The target was molybdopterin converting factor subunit 1 from Marinomonas, a small sulfur carrier in molybdenum cofactor synthesis. The site combined exposed aromatic side chains on its strands and a neighbouring loop, the edge of a helix, and the C-terminal tail.

Target sequence: MHKLDVVFFASLRESLGKEKVTIELDKVTSIEEIKQAVASLLDNPDPLFEEGIQASIDYNFARDSSKVDPESVKEVAFFPPVTGG

Starting minibinder, 79 residues: QSAAEAGGYSPSQQRQAFRFMDSFLTQLEREGGVRLSDEEDIKILFRAFVDFAERKNVSPEMAEVAADRFLRFLKLALQ

Predicted starting complex, target first:
């Protein structure tokens, strides 16, 4: 099991009521799967699943299908949609 | 992404750029946000970001790194 920090930026931080959660992963996991794991830890996860949510893996922007290796990756971040997009 | 996924910037530079971008996005959203529907909107938002960086007196190097990450963010969002 490896710990991964999942950080929420800007309005996501406000709408989710948290700046960060820490999850444990034992295998290579997609961003989509990480969203689902984090959602189980949130009281109101709906904002995380809105259209236009962007993700980053250790400060490199990534798609929902991108894989995270918990042995090497320290942080995943999520960003709110750009308004009007 | 590739072995150049750091975009030629150190992890410390990228982390600081993300913090700065977070600050701008937070302020932008509190001011009602802006539309992003085409490449012209990218130009408008990018200029606003540069003006924000100038108002915050960040170093030119930091501003360049942050602007690079913000431009990437906008291009992905437009897709």
């Amino acid at each position: 099991m490896h710990k991964l920090d999942v950080v929420f930026f800007a309005s996501l931080r406000e709408s989710l009521g948290k700046e960060k959660v820490t999850i444990e992963l034992d295998k290579v996991t997609s961003i989509e799967e990480i969203k689902q794991a984090v959602a189980s830890l949130l009281d109101n996860p709906d904002p995380l699943f809105e259209e236009g949510i962007q993700a980053s893996i250790d400060y490199n922007f990534a798609r929902d299908s991108s894989k995270v290796d918990p042995e090497s990756v320290k942080e995943v971040a999520f960003f709110p949609p750009v308004t009007g997009g | 992404q590739s072995a150049a996924e750091a975009g030629g910037y150190s992890p410390s530079q990228q982390r600081q750029a993300f913090r700065f971008m977070d600050s701008f996005l937070t302020q932008l959203e509190r001011e009602g946000g802006v539309r992003l529907s085409d490449e012209e909107d990218i130009k408008i938002l990018f200029r606003a970001f540069v003006d924000f960086a100038e108002r915050k007196n960040v170093s030119p190097e930091m501003a360049e790194v942050a602007a690079d990450r913000f431009l990437r963010f906008l291009k992905l969002a437009l897709q």

All structures and outcomes here were computed, not measured in an experiment. In the starting model, the binder's first helix set Phe18 among target Phe9, Ser56, Tyr59, Phe61 and Phe79, while binder Asp22 and Thr26 engaged target Arg13. A binder loop ran along the target's tail, and the third helix covered target Phe61.

Step 1 changed binder glutamate 29 to methionine, leucine 36 to valine and arginine 72 to glutamate. The modelled interaction got stronger, and this design became the running best. Met29, on the first helix, gave up hydrogen bonds to target Ser11 but stayed against it and reached Pro80, a plausible partner for a nonpolar side chain. In the loop, Val36 kept leucine's contact with target Val82, while its backbone hydrogen bond moved from Thr83 to Val82. Position 72 still lay against target Phe61. No single mutation could be credited.

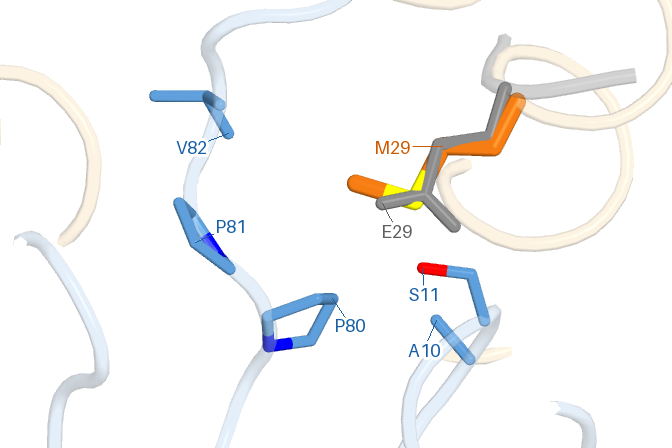
Glutamate 29 to methionine near target Ser11 and Pro80, with the old side chain gray, the new one orange and target residues blue. In every panel, a dashed line is a polar contact in that particular model; a bond that most other predictions lack is treated as absent in the text.

Step 2 mutated phenylalanine 73 to isoleucine and leucine 76 to tryptophan, which was predicted to weaken binding greatly. On the third helix, Phe73 had touched target Gln54, Phe61, Phe79 and Val82, and Leu76 had rested on Phe61. The mutant could not be placed reliably on the target and was dropped. Losing a flat ring while adding bulk one turn away may have spoiled the fit.

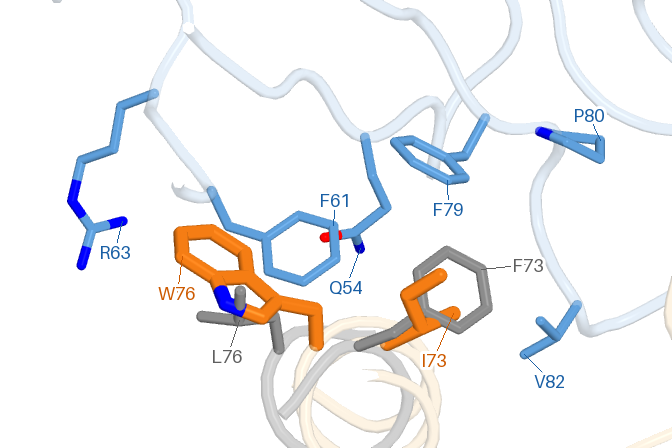
Phenylalanine 73 to isoleucine and leucine 76 to tryptophan, with target Gln54, Phe61, Phe79 and Val82.

Step 3 combined arginine 15 to histidine, phenylalanine 18 to methionine, leucine 25 to methionine and arginine 35 to lysine. The set was predicted to destabilize the complex severely and was discarded. Arg15 had leaned on target Tyr59, whereas Leu25 and Arg35 had only grazed the target. No dependable arrangement emerged for the mutant. Removal of Phe18 was a likely cause, since flexible methionine cannot offer the target's aromatic cluster the same broad face.

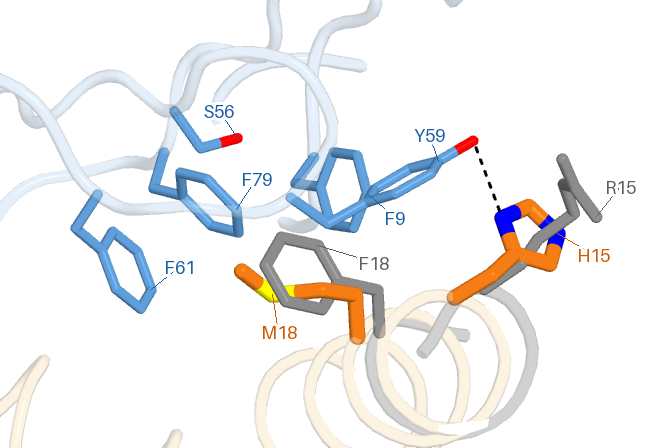
Phenylalanine 18 to methionine and arginine 15 to histidine, with target Phe9, Tyr59, Phe61 and Phe79.

In step 4, arginine 35 to aspartate alone was predicted to strengthen binding and was carried forward. The loop arginine had merely brushed target Val82, Gly84 and Gly85, but aspartate formed a hydrogen bond to the backbone of Gly84. A short side chain that accepts hydrogen bonds probably suited this glycine-rich tail, which offers mainly backbone groups.

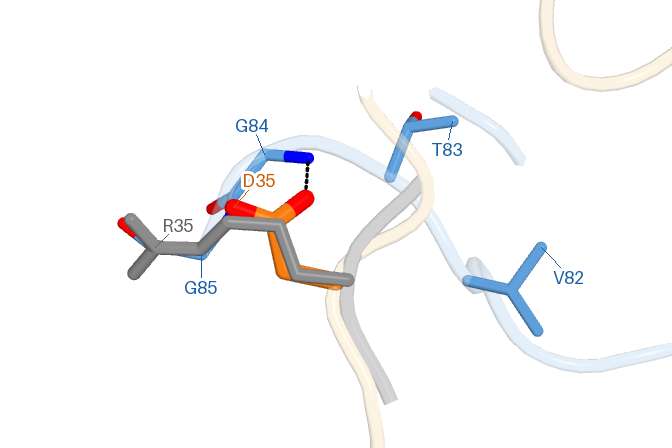
Arginine 35 to aspartate beside target Val82, Thr83, Gly84 and Gly85.

Step 5 changed glycine 8 to asparagine, proline 11 to glutamine, glutamine 14 to lysine and serine 37 to arginine. Together they were predicted to stabilize the complex, giving a new running best. Gln11 settled against target Tyr59, which proline had hardly reached, and Lys14 kept a contact with that ring while adding a hydrogen bond to target Asn60. Positions 8 and 37 had no lasting contact before or after. The gains on the first helix may have outweighed the loss of a hydrogen bond from binder Arg69 to the Tyr59 backbone.

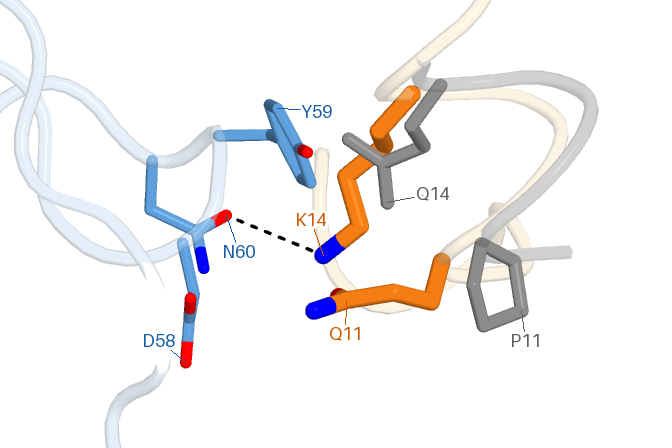
Glutamine 14 to lysine and proline 11 to glutamine, with target Asp58, Tyr59 and Asn60.

With aspartate 35 to threonine and valine 36 to serine in step 6, the modelled interaction got much weaker, and neither was kept. Thr35 lost the hydrogen bond to target Gly84. Ser36 lost both the backbone pairing and the nonpolar contact with target Val82, only skimming Thr83. Binder Arg37 now met target Thr83 and binder Arg69 regained its bond to target Tyr59, but these apparently could not replace the loop's hold on the tail.

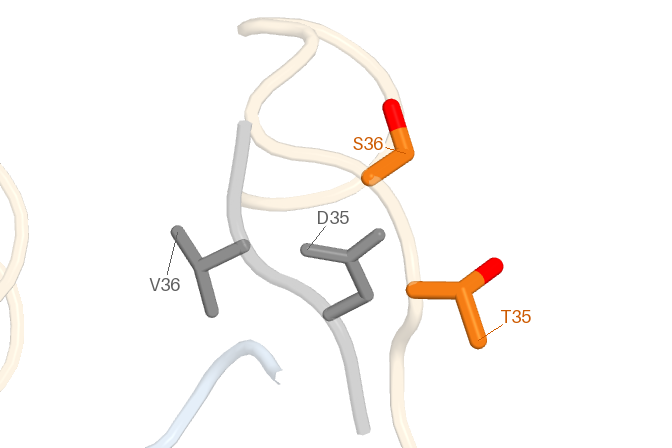
Valine 36 to serine and aspartate 35 to threonine, with the old binder laid onto the new pose.

Step 7, aspartate 38 to serine, left predicted binding essentially unchanged, so the running best retained aspartate. Neither side chain at this loop position made a persistent contact with the target, suggesting that its charge mattered little to the interface.

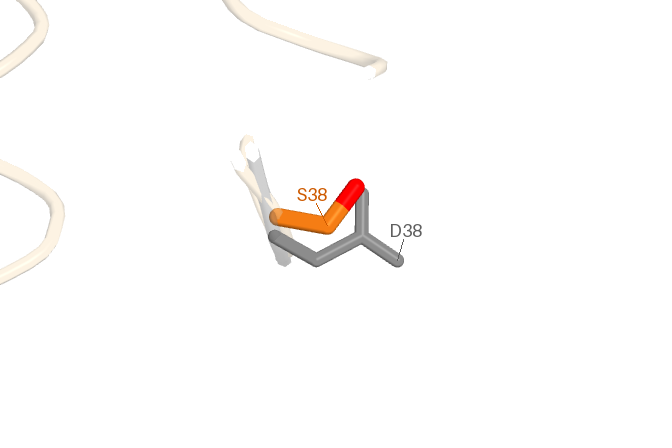
Aspartate 38 to serine, with no target residue close enough to draw.

Step 8 changed phenylalanine 73 to leucine, alanine 77 to valine and leucine 78 to tyrosine. These third-helix mutations were predicted to weaken binding sharply and were set aside. Leu73 still touched target Gln54 and Phe61 but lost Phe79, Val82 and its backbone hydrogen bond to Gln54. Val77 made firmer contact with target Val82, while Tyr78 lost leucine's faint contact with Thr83. Binder Met21, Met29 and Val34 also separated from target Phe79, Pro80 and Val82, respectively, suggesting a wider loosening of the nonpolar interface.

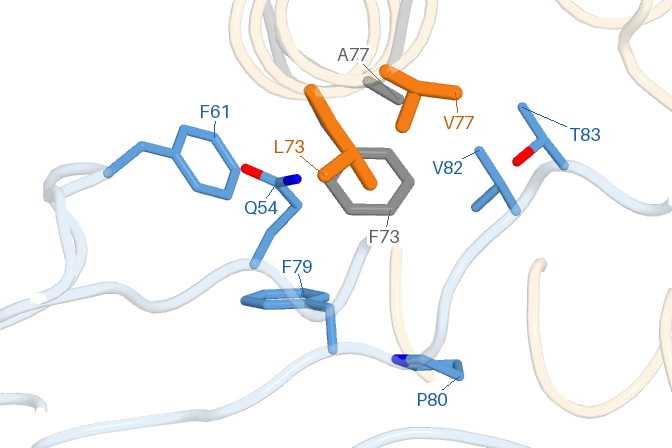
Phenylalanine 73 to leucine and alanine 77 to valine, with target Gln54, Phe61, Phe79 and Val82.

Valine 34 to methionine, the only mutation in step 9, was predicted to destabilize the complex and was not adopted. Both loop residues lay against target Val82, so the contacts did not explain the difference. Compact, branched valine may have held the loop in a more suitable shape.

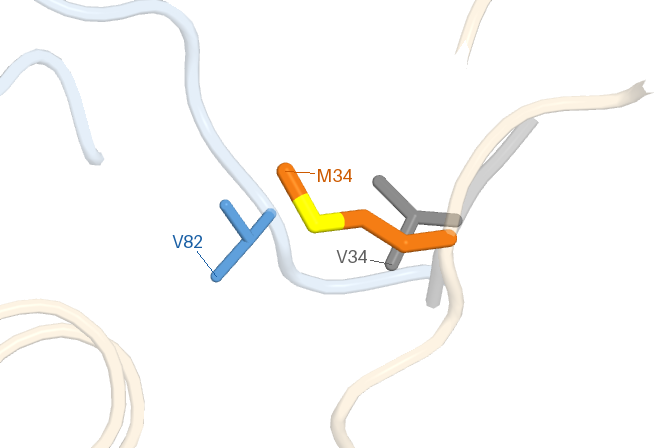
Valine 34 to methionine beside target Val82.

Step 10 mutated arginine 15 to asparagine, aspartate 22 to phenylalanine and valine 34 to tryptophan. The modelled interaction became far weaker, and the running best stood. Asp22 had touched target Phe9, hydrogen-bonded to the Ala10 backbone and formed a salt bridge with Arg13, and phenylalanine could supply neither polar interaction. Binder Arg15 had both leaned on and hydrogen-bonded to target Tyr59, and Val34 had adjoined target Val82. The mutant's placement was uncertain, and any of the three changes could have contributed.

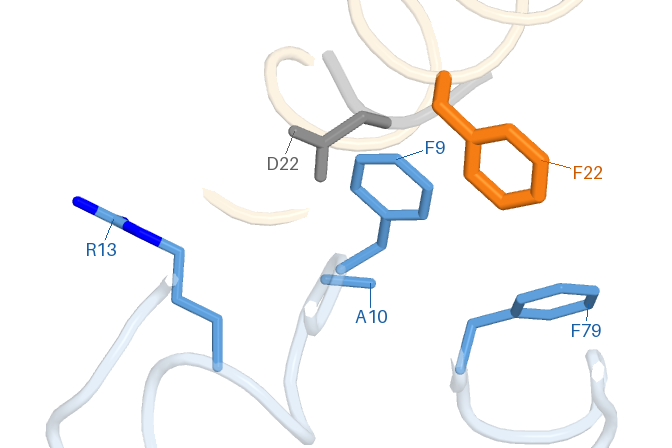
Aspartate 22 to phenylalanine, with target Phe9, Ala10, Arg13 and Phe79.

In step 11, glutamine 11 to tyrosine, arginine 15 to phenylalanine and phenylalanine 73 to valine were predicted to destabilize the complex greatly and were rejected. Gln11 and Arg15 had both contacted target Tyr59, but without a reliable mutant complex it was unclear whether the new rings did. Valine was probably too small to span target Phe61, Phe79 and Val82, consistent with the earlier aliphatic replacements at position 73.

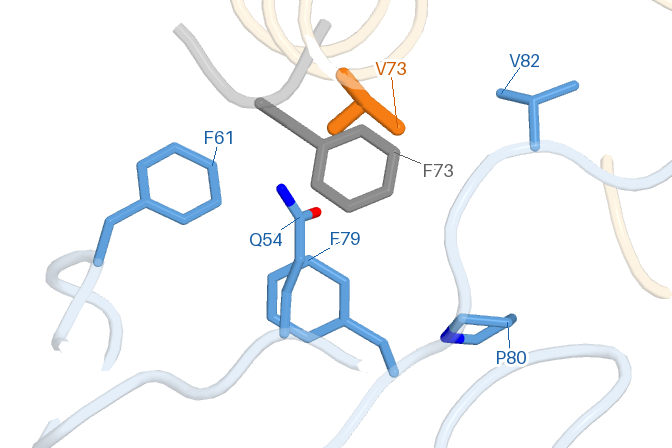
Phenylalanine 73 to valine, with target Gln54, Phe61, Phe79 and Val82.

Step 12 changed glutamine 11 to asparagine, aspartate 22 to glutamate and leucine 78 to tryptophan. Predicted binding weakened greatly, and the design was dropped. Gln11 had lain against target Tyr59 and Leu78 had grazed Thr83, but the new contacts could not be assigned with confidence. Glutamate preserved the charge at position 22, yet its extra length may have prevented it from engaging target Ala10 and Arg13 together. The accompanying mutations left that explanation open.

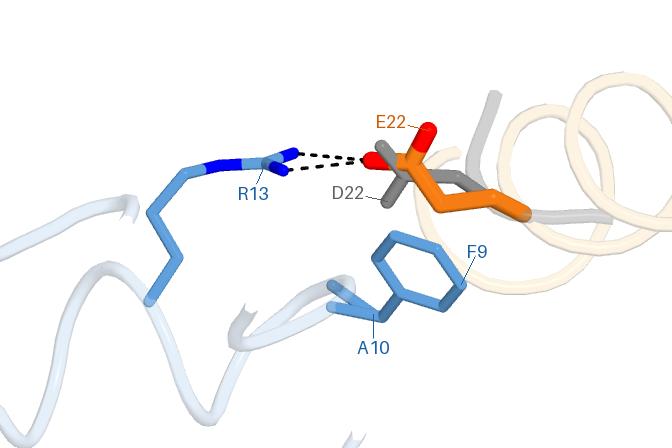
Aspartate 22 to glutamate, with target Phe9, Ala10 and Arg13.

Step 13 combined glutamine 11 to glutamate, glutamine 27 to glutamate, valine 34 to leucine and leucine 45 to histidine. The modelled interaction got weaker, and none was retained. Glu11 stayed on target Tyr59 but brought a negative charge near Asp58, probably causing repulsion. Leu34 kept contact with target Val82 and added a backbone hydrogen bond with Thr83, and binder Ala77 also met Val82. However, binder Asp35 and Phe73 lost their hydrogen bonds to target Gly84 and Gln54, respectively. Positions 27 and 45 remained off the interface.

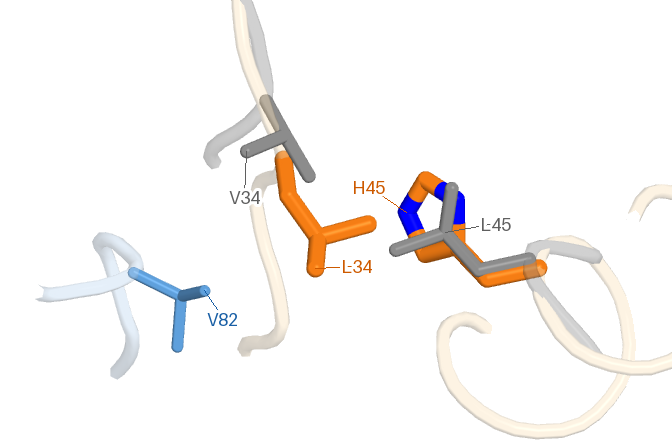
Valine 34 to leucine and leucine 45 to histidine, with target Val82.

Step 14, phenylalanine 20 to leucine with phenylalanine 52 to tryptophan, was predicted to strengthen binding and became the running best. These positions, on the first and second helices, had no sustained contact with the target in either design. Contacts therefore gave no explanation, although a change in the binder's internal packing was possible.

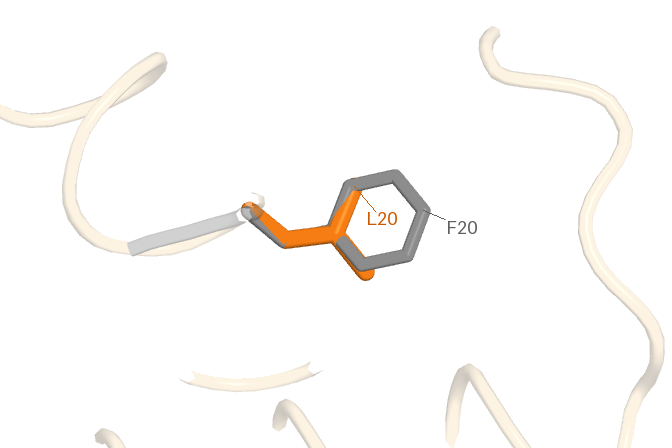
Phenylalanine 20 to leucine, with no target residue near enough to show.

Step 15 mutated glycine 33 to leucine, alanine 63 to serine and arginine 69 to methionine. The combination was predicted to stabilize the complex and was kept. On the third helix, Met69 lightly touched target Tyr59 and Phe61, where arginine had brushed only Phe61. Positions 33 and 63 made no regular target contact, and binder Met21 lost its contact with target Phe79. These changes did not account for the gain.

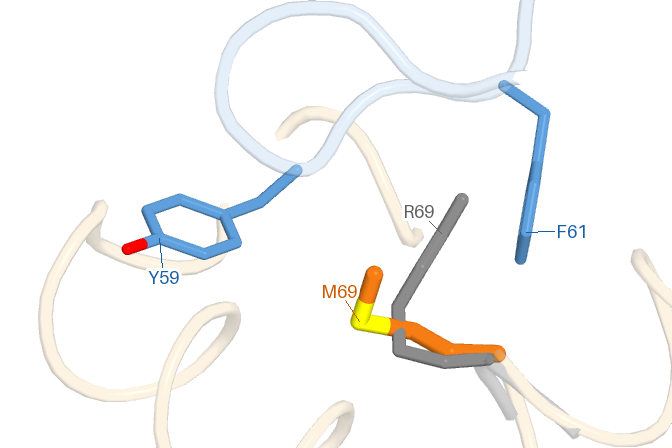
Arginine 69 to methionine beside target Tyr59 and Phe61.

In step 16, glutamine 11 to tryptophan and valine 36 to glutamine made the modelled interaction much weaker and were discarded. Gln11, which by then hydrogen-bonded to the backbone of target Asp58, gave way to a ring resting on Tyr59. Gln36 lost the backbone pairing with target Val82 and only skimmed the tail. Binder Asp35 also lost its bond to target Gly84, although Met21 gained contact with target Phe61. As with serine, a polar residue at position 36 appeared to loosen the loop.

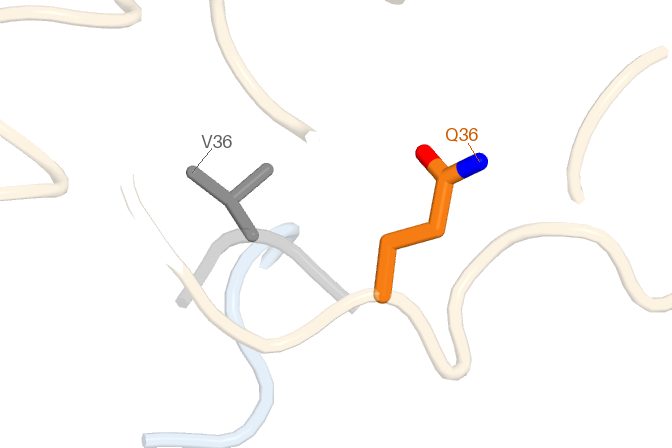
Valine 36 to glutamine, with the old binder laid onto the new pose.

The best design overall came from step 15, carried the mutations of steps 1, 4, 5, 14 and 15, and was predicted to bind far more strongly than the start. Its confidently modelled interface also included a salt bridge between binder Arg30 and target Glu14.

Final sequence: QSAAEAGNYSQSQKRQAFRLMDSFLTQLMREGLVDVRDEEDIKILFRAFVDWAERKNVSPEMSEVAADMFLEFLKLALQ

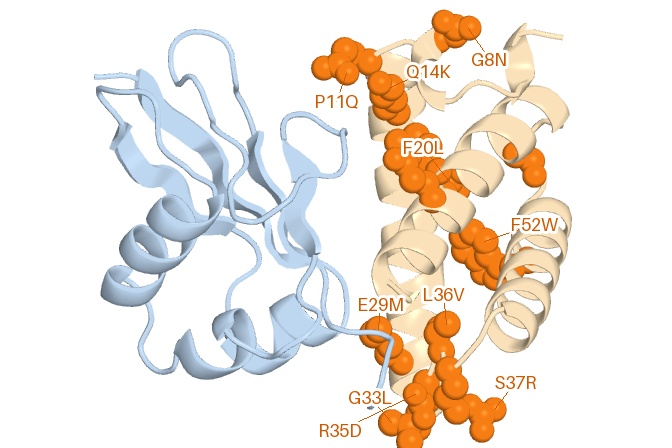
The whole final complex, with the target pale blue, the binder pale orange and side chains that differ from the start as orange spheres.

The predictions favored a binder with phenylalanines at 18 and 73 covering the target's aromatic surface around Phe61 and Phe79, flanked by Asp22 and Thr26 at target Arg13. Along the tail, they favored compact valines at 34 and 36 against target Val82, backbone pairing at 36, and aspartate at 35 bonding to target Gly84. Binder Gln11 and Lys14 near target Tyr59, and Met29 near target Pro80, belonged to favorable combinations. Only the preferences for aspartate over arginine at 35 and valine over methionine at 34 were isolated. With that limit, the predictions argued against replacing either central ring with an aliphatic side chain, lengthening or neutralizing Asp22, enlarging Val34, making position 36 polar, or placing a negative charge beside target Asp58.